The target was a BLUF domain-containing protein from Flavobacteriaceae.

Target sequence: MIHTICYTSKTNNLSKEAVEAIFAKTYTNNSLKNITGILLHGMDDFFQVLEGPEDVIVPLFEDVICKDERHSDIFTIINKPKPKALFANYSSTFNIVRNADQLENLKLYLRANKESTTAEKMQRLLEPFLIVL

Starting nanobody, numbered sequentially along its chain: QVQLQESGGGLVQAGGSLRLSCAASGSVSSLYLVGWYRQAPGKQRELVAHSYLSGFTIYADSVKGRFTISRDNAKNTVYLQMNSLKPEDTAVYYCNALILTTSGDKGKYWGQGTQVTVSS

A model of the two together, with the target as the first chain:
């Protein structure tokens, strides 16, 4: 079983430099811990999916992500075990989505994985990011 | 200039209902993502509900089954129907929207809030 957390949050005018610093640190730390998933930022929102062992994912979310003052209004959409990681075949590392082309590639991947309930929810939740990126 | 204005708050007894409205005015072409948030004294603001342009909606677990978000795109207005109200629903309620302006710009806007007080 792979633990999956999917959440959205608000950053309230975080600078581009601060967002890039978060992206770089998240990519490095999550890839080193064999966490798969995505992080994206559009205007004043984060959207993130984290996949991995429960004893890695849950403490990361509760003790680090939820306590990070750089974002607020954290809303958890998924927080439970899943049969498999949705992003296992997407990339060998954690993924940062920075632009419209990368977001379009993510959409194509989710469409190819429609049987996943995580993929179905993500397609709907990505709507505002498709508008702003 | 785009502005969001909430209305419909007030004092209500536990078990009662209120309907909040959020009207977008000014150079508004379209509403995309719309949400209701609330903040109780001494607490962090929290999401109550989102309405996506596609018609998809999400709700916080604490309000699911009691609150319904809806919209009237012709009037650029979003509603929150709140049923079976509880004292813990007491908060200032804010709307937030991703708006396309008539000049083609996109922005996120917040209303000033409306107080909801639920007495026991």
């Amino acid at each position: 079983m792979i633990h999956t957390i999917c959440y959205t949050s608000k950053t309230n005018n975080l600078s581009k430099e601060a967002v890039e610093a978060i992206f770089a640190k998240t990519y490095t730390n999550n890839s080193l811990k064999n966490i798969t998933g995505i992080l994206l930022h559009g205007m004043d929102d984060f959207f993130q999916v984290l996949e991995g062992p429960e004893d890695v994912i849950v403490p990361l979310f509760e003790d680090v992500i939820c306590k990070d003052e750089r974002h607020s209004d954290i809303f958890t959409i998924i927080n439970k075990p899943k049969p498999k990681a949705l992003f296992a075949n997407y990339s060998s590392t954690f993924n940062i989505v920075r632009n419209a082309d990368q977001l379009e590639n993510l959409k194509l991947y989710l469409r190819a994985n429609k049987e996943s309930t995580t993929a179905e929810k993500m397609q709907r939740l990505l709507e505002p990011f498709l508008i702003v990126l | 200039q785009v502005q969001l204005q909430e209305s419909g708050g007030g004092l209500v007894q536990a078990g009662g209902s209120l309907r909040l409205s959020c009207a977008a005015s000014g150079s508004v072409s379209s509403l995309y993502l719309v949400g209701w948030y609330r903040q109780a004294p001494g607490k962090q603001r929290e999401l109550v509900a989102h309405s996506y342009l596609s018609g998809f909606t999400i709700y916080a677990d604490s309000v699911k089954g009691r609150f319904t978000i809806s919209r009237d795109n012709a009037k650029n207005t979003v509603y929150l129907q709140m049923n079976s109200l509880k004292p813990e629903d007491t908060a200032v309620y804010y709307c937030n929207a991703l708006i396309l302006t008539t000049s083609g710009d996109k922005g996120k806007y917040w209303g000033q809030g409306t107080q909801v007080t639920v007495s026991s």

All structures and binding outcomes described here were computed, and none was measured.

## Candidate 1: H50Y, L53I and I58L

These swaps lay in the binder's CDR2 loop. H50 had no steady contact, L53 made a backbone hydrogen bond to target E127, and I58 rested on target F75. In the computational screen, the combination was predicted to strengthen binding, and it became the incumbent, the design to beat.

L58 reached beyond F75 to target I77 and L125, while Y50 grazed target T8. I53 made no steady contact, and the backbone bonds to E127 disappeared. Fuller coverage of the hydrophobic patch probably outweighed that loss.

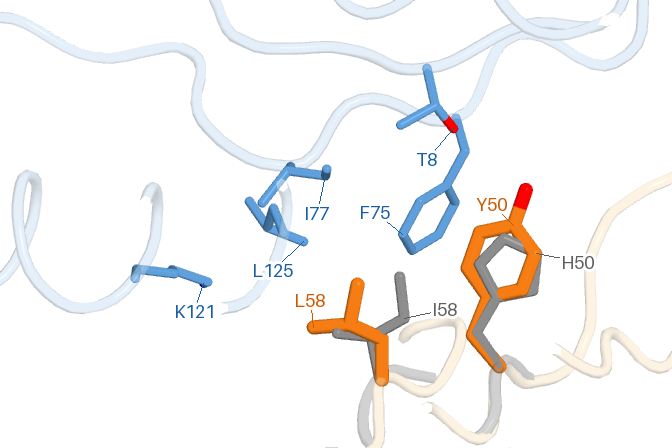
I58L and H50Y near target T8, F75, I77 and L125, with old side chains gray, new ones orange and target residues blue. These views use one predicted model apiece and draw its polar contacts as dashes; the text goes by what most predictions agree on, which may be fewer bonds.

## Candidate 2: V28I and L58N

V28, in CDR1, had no lasting contact, whereas L58 covered target F75, I77 and L125. Incorporating these swaps was expected to reduce affinity sharply.

No reliable binding pose emerged. Asparagine's polar amide seemed a poor match for that nonpolar patch, although V28I may also have contributed.

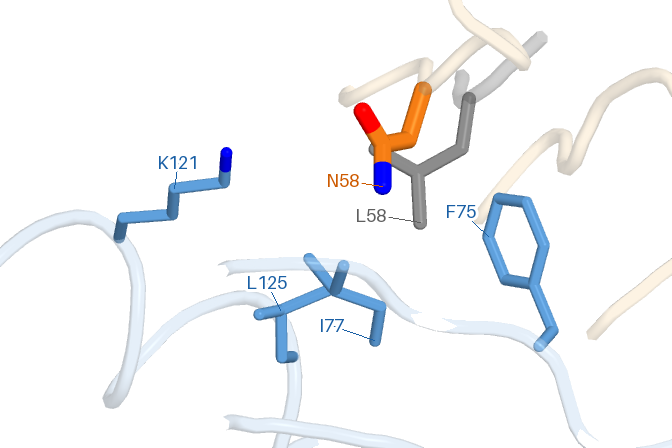
L58N beside target F75, I77 and L125.

## Candidate 3: Y52W and S54G

In CDR2, Y52 lay against target L125 and P128, and S54 hydrogen-bonded to target E127. The double variant lost predicted affinity.

W52 touched target E127, P128 and I131 but left L125, and glycine had no hydroxyl to offer E127. Binder L98 also slipped off P128. The larger ring may have displaced its neighbours, compounding the missing hydrogen bond.

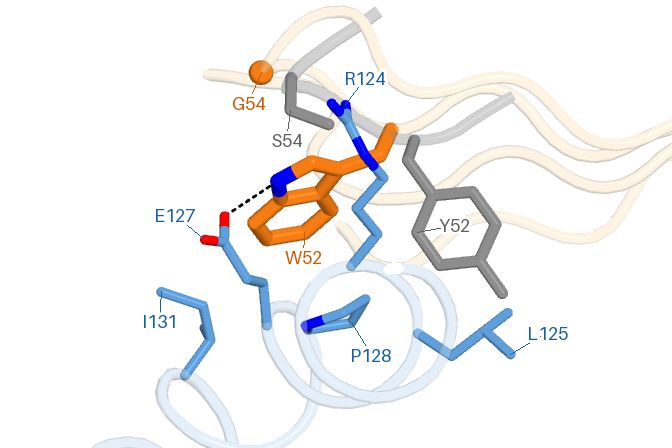
Y52W and S54G near target L125, E127, P128 and I131.

## Candidate 4: Y50M, Y52K and K108Y

Y50 brushed target T8, and Y52 covered target L125 and P128. K108, in CDR3, lay on target M43 and formed a salt bridge with target D45, despite the like charge of target K10 nearby. The screen predicted much weaker binding for these swaps.

The complex could not be modelled with confidence. Removing a salt bridge while placing a charge against nonpolar side chains offered a plausible explanation.

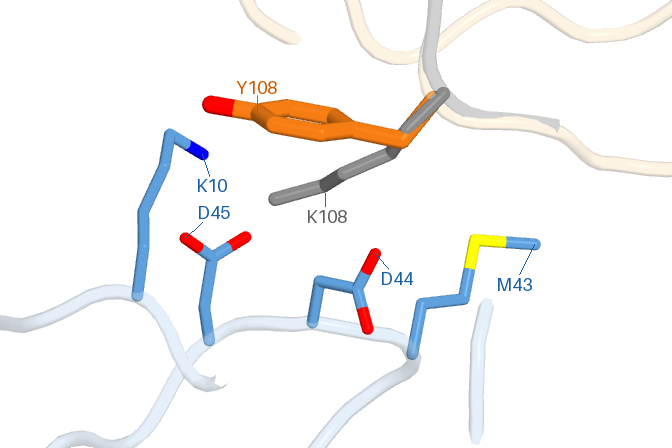
K108Y, overlaid on the incumbent's pose, near target K10, M43 and D45.

## Candidate 5: Y50H, L58N and L100K

Y50 touched target T8 lightly, L58 spanned target F75, I77 and L125, and L100 in CDR3 had no steady partner. Introducing all three swaps was expected to lower affinity.

N58 kept only F75, and neither H50 nor K100 engaged the target. Much of the first candidate's added packing was undone, which likely explained the decline. Since L58N retained a pose here, it was probably not the whole cause of candidate 2's larger loss.

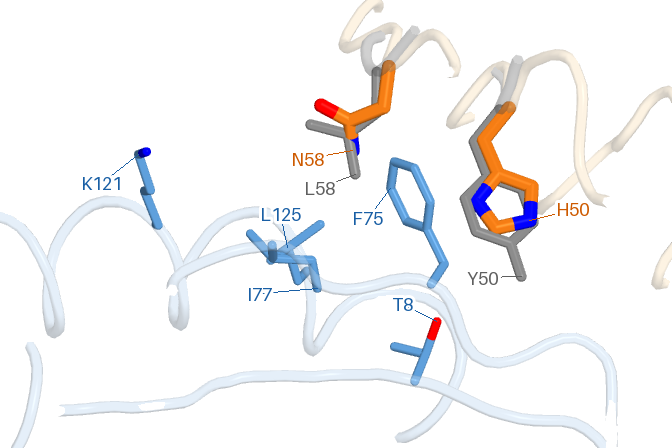
L58N and Y50H near target T8, F75, I77 and L125.

## Candidate 6: L98Y and G107L

In CDR3, L98 nestled among target M43, P128, I131 and V132, while G107 skimmed M43. This variant lost much of its predicted affinity.

It had no dependable pose. Both swaps added bulk beside M43, so crowding of a site already suited to leucine was a reasonable suspicion.

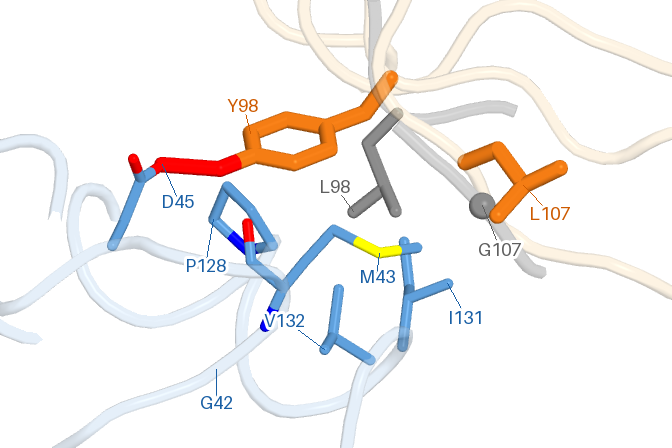
L98Y and G107L near target M43, P128, I131 and V132.

## Candidate 7: Y32L and K106F

Y32 in CDR1 and K106 in CDR3 both leaned on target I131, and K106 also touched target M43. In the screen, the pair of swaps was predicted to weaken binding severely.

No convincing complex formed. Both replacements were hydrophobic, which suggested that the residues around I131 needed a particular shape or polar tip as well as a nonpolar surface.

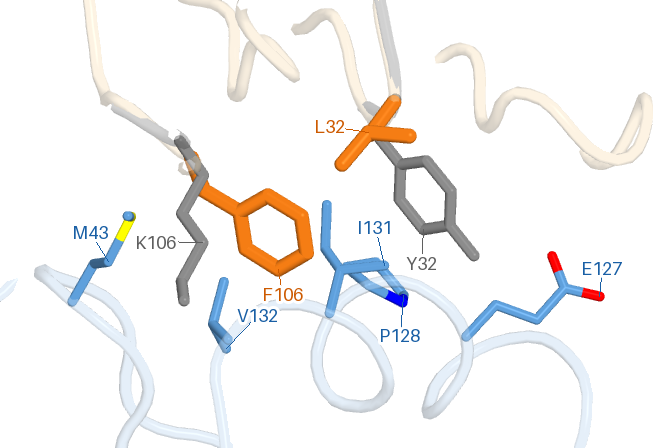
K106F and Y32L, overlaid on the incumbent's pose, near target M43 and I131.

## Candidate 8: Y32V and L98R

Y32 contacted target I131, and L98 sat among target M43, P128, I131 and V132. Incorporating these swaps was expected to cut affinity steeply.

The pose became uncertain. Arginine would have brought a bulky, charged group into a nonpolar site, and valine may have been too short to stand in for tyrosine.

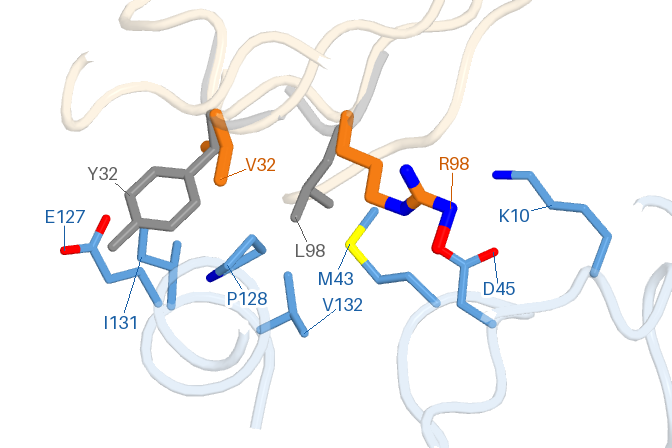
L98R and Y32V near target M43, P128, I131 and V132.

## Candidate 9: Y52L and Y59F

Y52 rested on target L125 and P128, and Y59, also in CDR2, only grazed target F75. The variant kept roughly the same predicted affinity and did not displace the incumbent.

L52 held P128 but not L125, and F59 still brushed F75. Binder S54 lost its hydrogen bond to target E127, while framework R45 gained packing against target D73. Position 52 apparently tolerated a smaller hydrophobic residue, at least alongside Y59F.

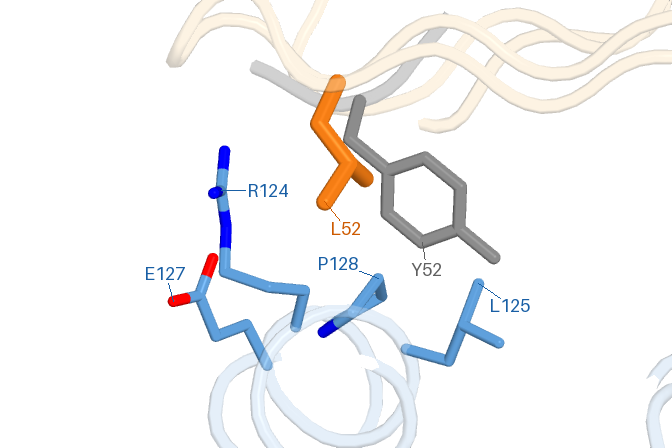
Y52L near target L125, E127 and P128.

## Candidate 10: V28I and S54N

V28 had no steady target contact, and S54 hydrogen-bonded to target E127. The screen predicted a large loss of binding from these swaps.

I28 stayed out of contact, N54 merely skimmed target R124 and E127, and binder L98 left target P128. Serine's short hydroxyl may have suited E127 better than the longer amide. However, both candidates carrying V28I fared very poorly, so an indirect effect on CDR1 remained possible.

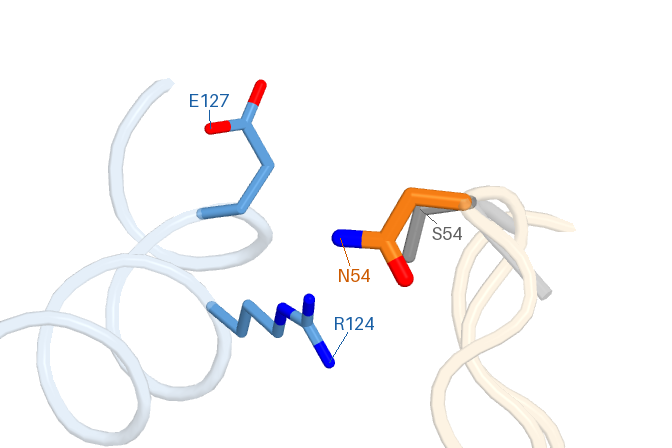
S54N beside target R124 and E127.

## Candidate 11: F56L and Y59F

F56, in CDR2, lay along K121, R124 and L125 of a target helix, while Y59 just reached target F75. Incorporating the two swaps was expected to boost affinity, and this candidate became the incumbent.

L56 kept R124 and L125, and F59 touched F75 as lightly as before. These contacts did not explain the gain. Leucine may have fitted the helix more comfortably than a rigid ring, but neither swap was tested alone.

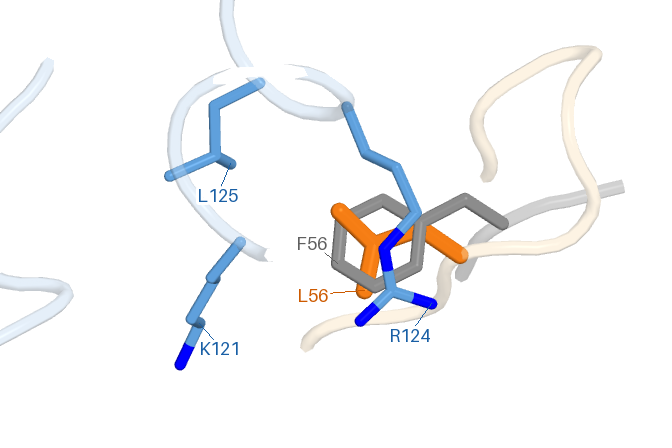
F56L beside target K121, R124 and L125.

## Candidate 12: L33E and K106R

L33, in CDR1, pressed on target P128, and K106 lay across target M43 and I131. The resulting variant suffered a large drop in predicted affinity.

No trustworthy pose was found. A carboxylate against proline would have given up water without gaining a partner. K106R preserved the charge, though its broader tip may also have fitted poorly.

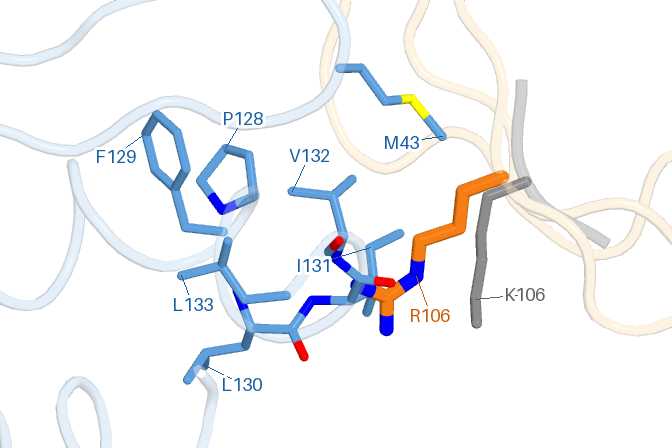
K106R, overlaid on the incumbent's pose, near target M43, I131 and V132.

## Candidate 13: Y32F and Y52R

Y32 touched target I131, and Y52 touched target L125 and P128. In the screen, these swaps were predicted to weaken binding greatly.

The binder could not be placed confidently. Like lysine earlier, arginine at 52 put a charge on a nonpolar surface, close to the positive target R124. That seemed the likelier cause, though the loss of Y32's hydroxyl could not be dismissed.

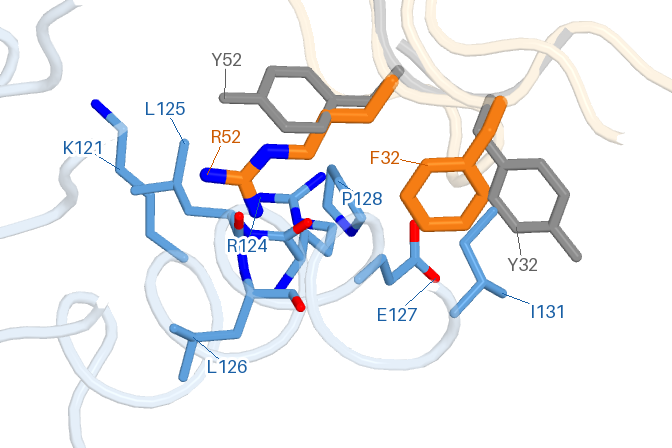
Y52R and Y32F, overlaid on the incumbent's pose, near target R124, L125, P128 and I131.

## Candidate 14: L33I and F59M

L33 sat against target P128, and F59 made glancing contact with target F75. Making both swaps was expected to reduce affinity substantially.

The new residues kept those contacts. Binder Y32 gained P128 and Y50 settled on target T8, while L98 lost P128 and framework Y37 lost target D73. Isoleucine's different branching may have disturbed the packing around the proline, but the contacts hardly accounted for so large a loss.

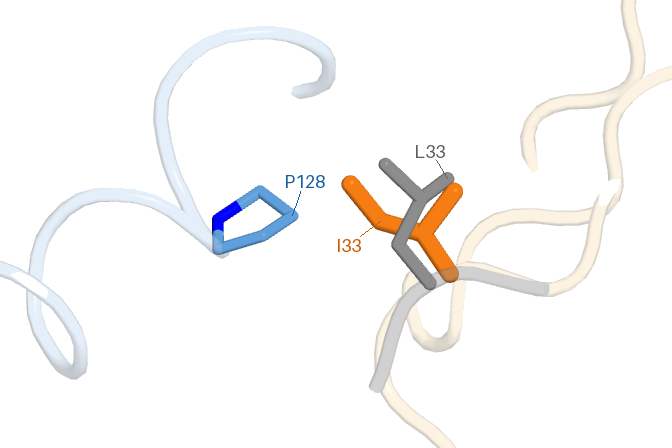
L33I beside target P128.

## Candidate 15: Y50W and N96D

In the incumbent, Y50 rested on target F75, and N96 in CDR3 hydrogen-bonded to target K10. This variant lost a great deal of predicted affinity.

W50 lay on target T8 instead of F75, D96 formed a salt bridge with K10, and binder Y37 lost target D73. The new ion pair may not have repaid the cost of stripping water from aspartate, or tryptophan may have been too large.

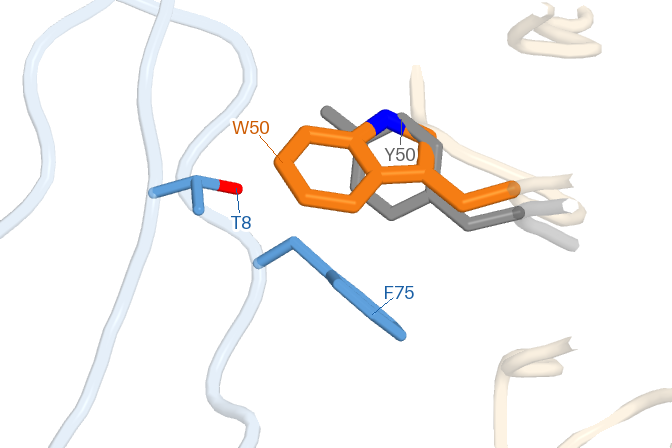
Y50W near target T8 and F75.

## Candidate 16: Y32K, Y52S and N96Q

Y32 leaned on target I131, Y52 covered target L125 and P128, and N96 bonded to target K10. The screen predicted far weaker binding for the triple swap.

No credible pose resulted. Exchanging both aromatic rings for polar side chains probably removed much of the packing on the target's helical surface, obscuring any effect of N96Q.

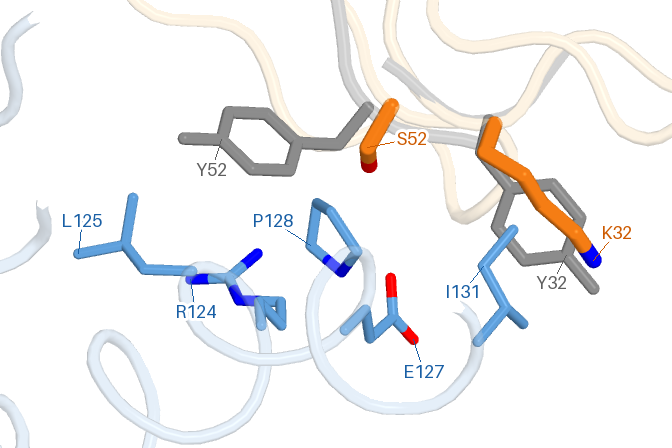
Y52S and Y32K, overlaid on the incumbent's pose, near target L125, P128 and I131.

## Candidate 17: L58V and D105N

L58 now rested on target F75 and I77, while D105 in CDR3 had no steady contact. Incorporating these swaps was expected to raise affinity, and the candidate became the incumbent.

V58 kept F75 and I77, and N105 stayed out of contact. Binder Y50 gained packing on target T8, as did I53 on target E127. Binder Y37 left target D73 and hydrogen-bonded to target K10, which N96 and W110 released. The smaller valine may have let the binder settle differently, although removing the charge at 105 could also have helped.

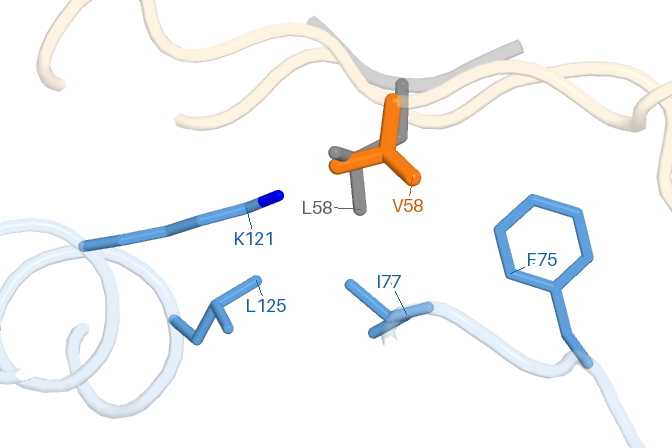
L58V beside target F75 and I77.

## What the predictions favored

Candidate 17 was the best overall, with a confidently modelled interface and far stronger predicted binding than the start. It carried H50Y, L53I, F56L, I58V, Y59F and D105N.

Final sequence: QVQLQESGGGLVQAGGSLRLSCAASGSVSSLYLVGWYRQAPGKQRELVAYSYISGLTVFADSVKGRFTISRDNAKNTVYLQMNSLKPEDTAVYYCNALILTTSGNKGKYWGQGTQVTVSS

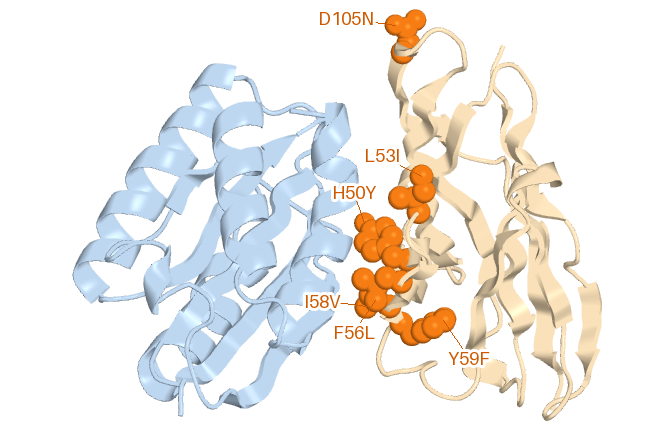
The final complex, with the target pale blue, the binder pale orange and side chains that differ from the start as orange spheres.

Because the swaps came in groups, preferences at single positions remained inferences. The predictions favored well-fitted nonpolar packing on the target's helical surface: binder Y32 on I131, L33 on P128, Y52 on L125 and P128, L56 along K121, R124 and L125, and L98 among P128, I131 and V132. On the target's strands, they favored an aliphatic residue at binder position 58 against F75 and I77, supported by L47 on F75 and Y50 on T8 and F75.

Polar contacts completed the interface. Binder S54 hydrogen-bonded to target E127, Y37 to target K10, and K106 to the backbone of target I131, while binder R45 and K108 formed salt bridges with target D73 and D45, respectively.

The predictions disfavored charges at binder positions 33, 52 and 98, a polar residue at 58, tryptophan at 50 or 52, and every candidate that replaced Y32, S54 or K106. On this target they favored medium-sized hydrophobic side chains that fitted closely, with the existing tyrosines and salt bridges left in place.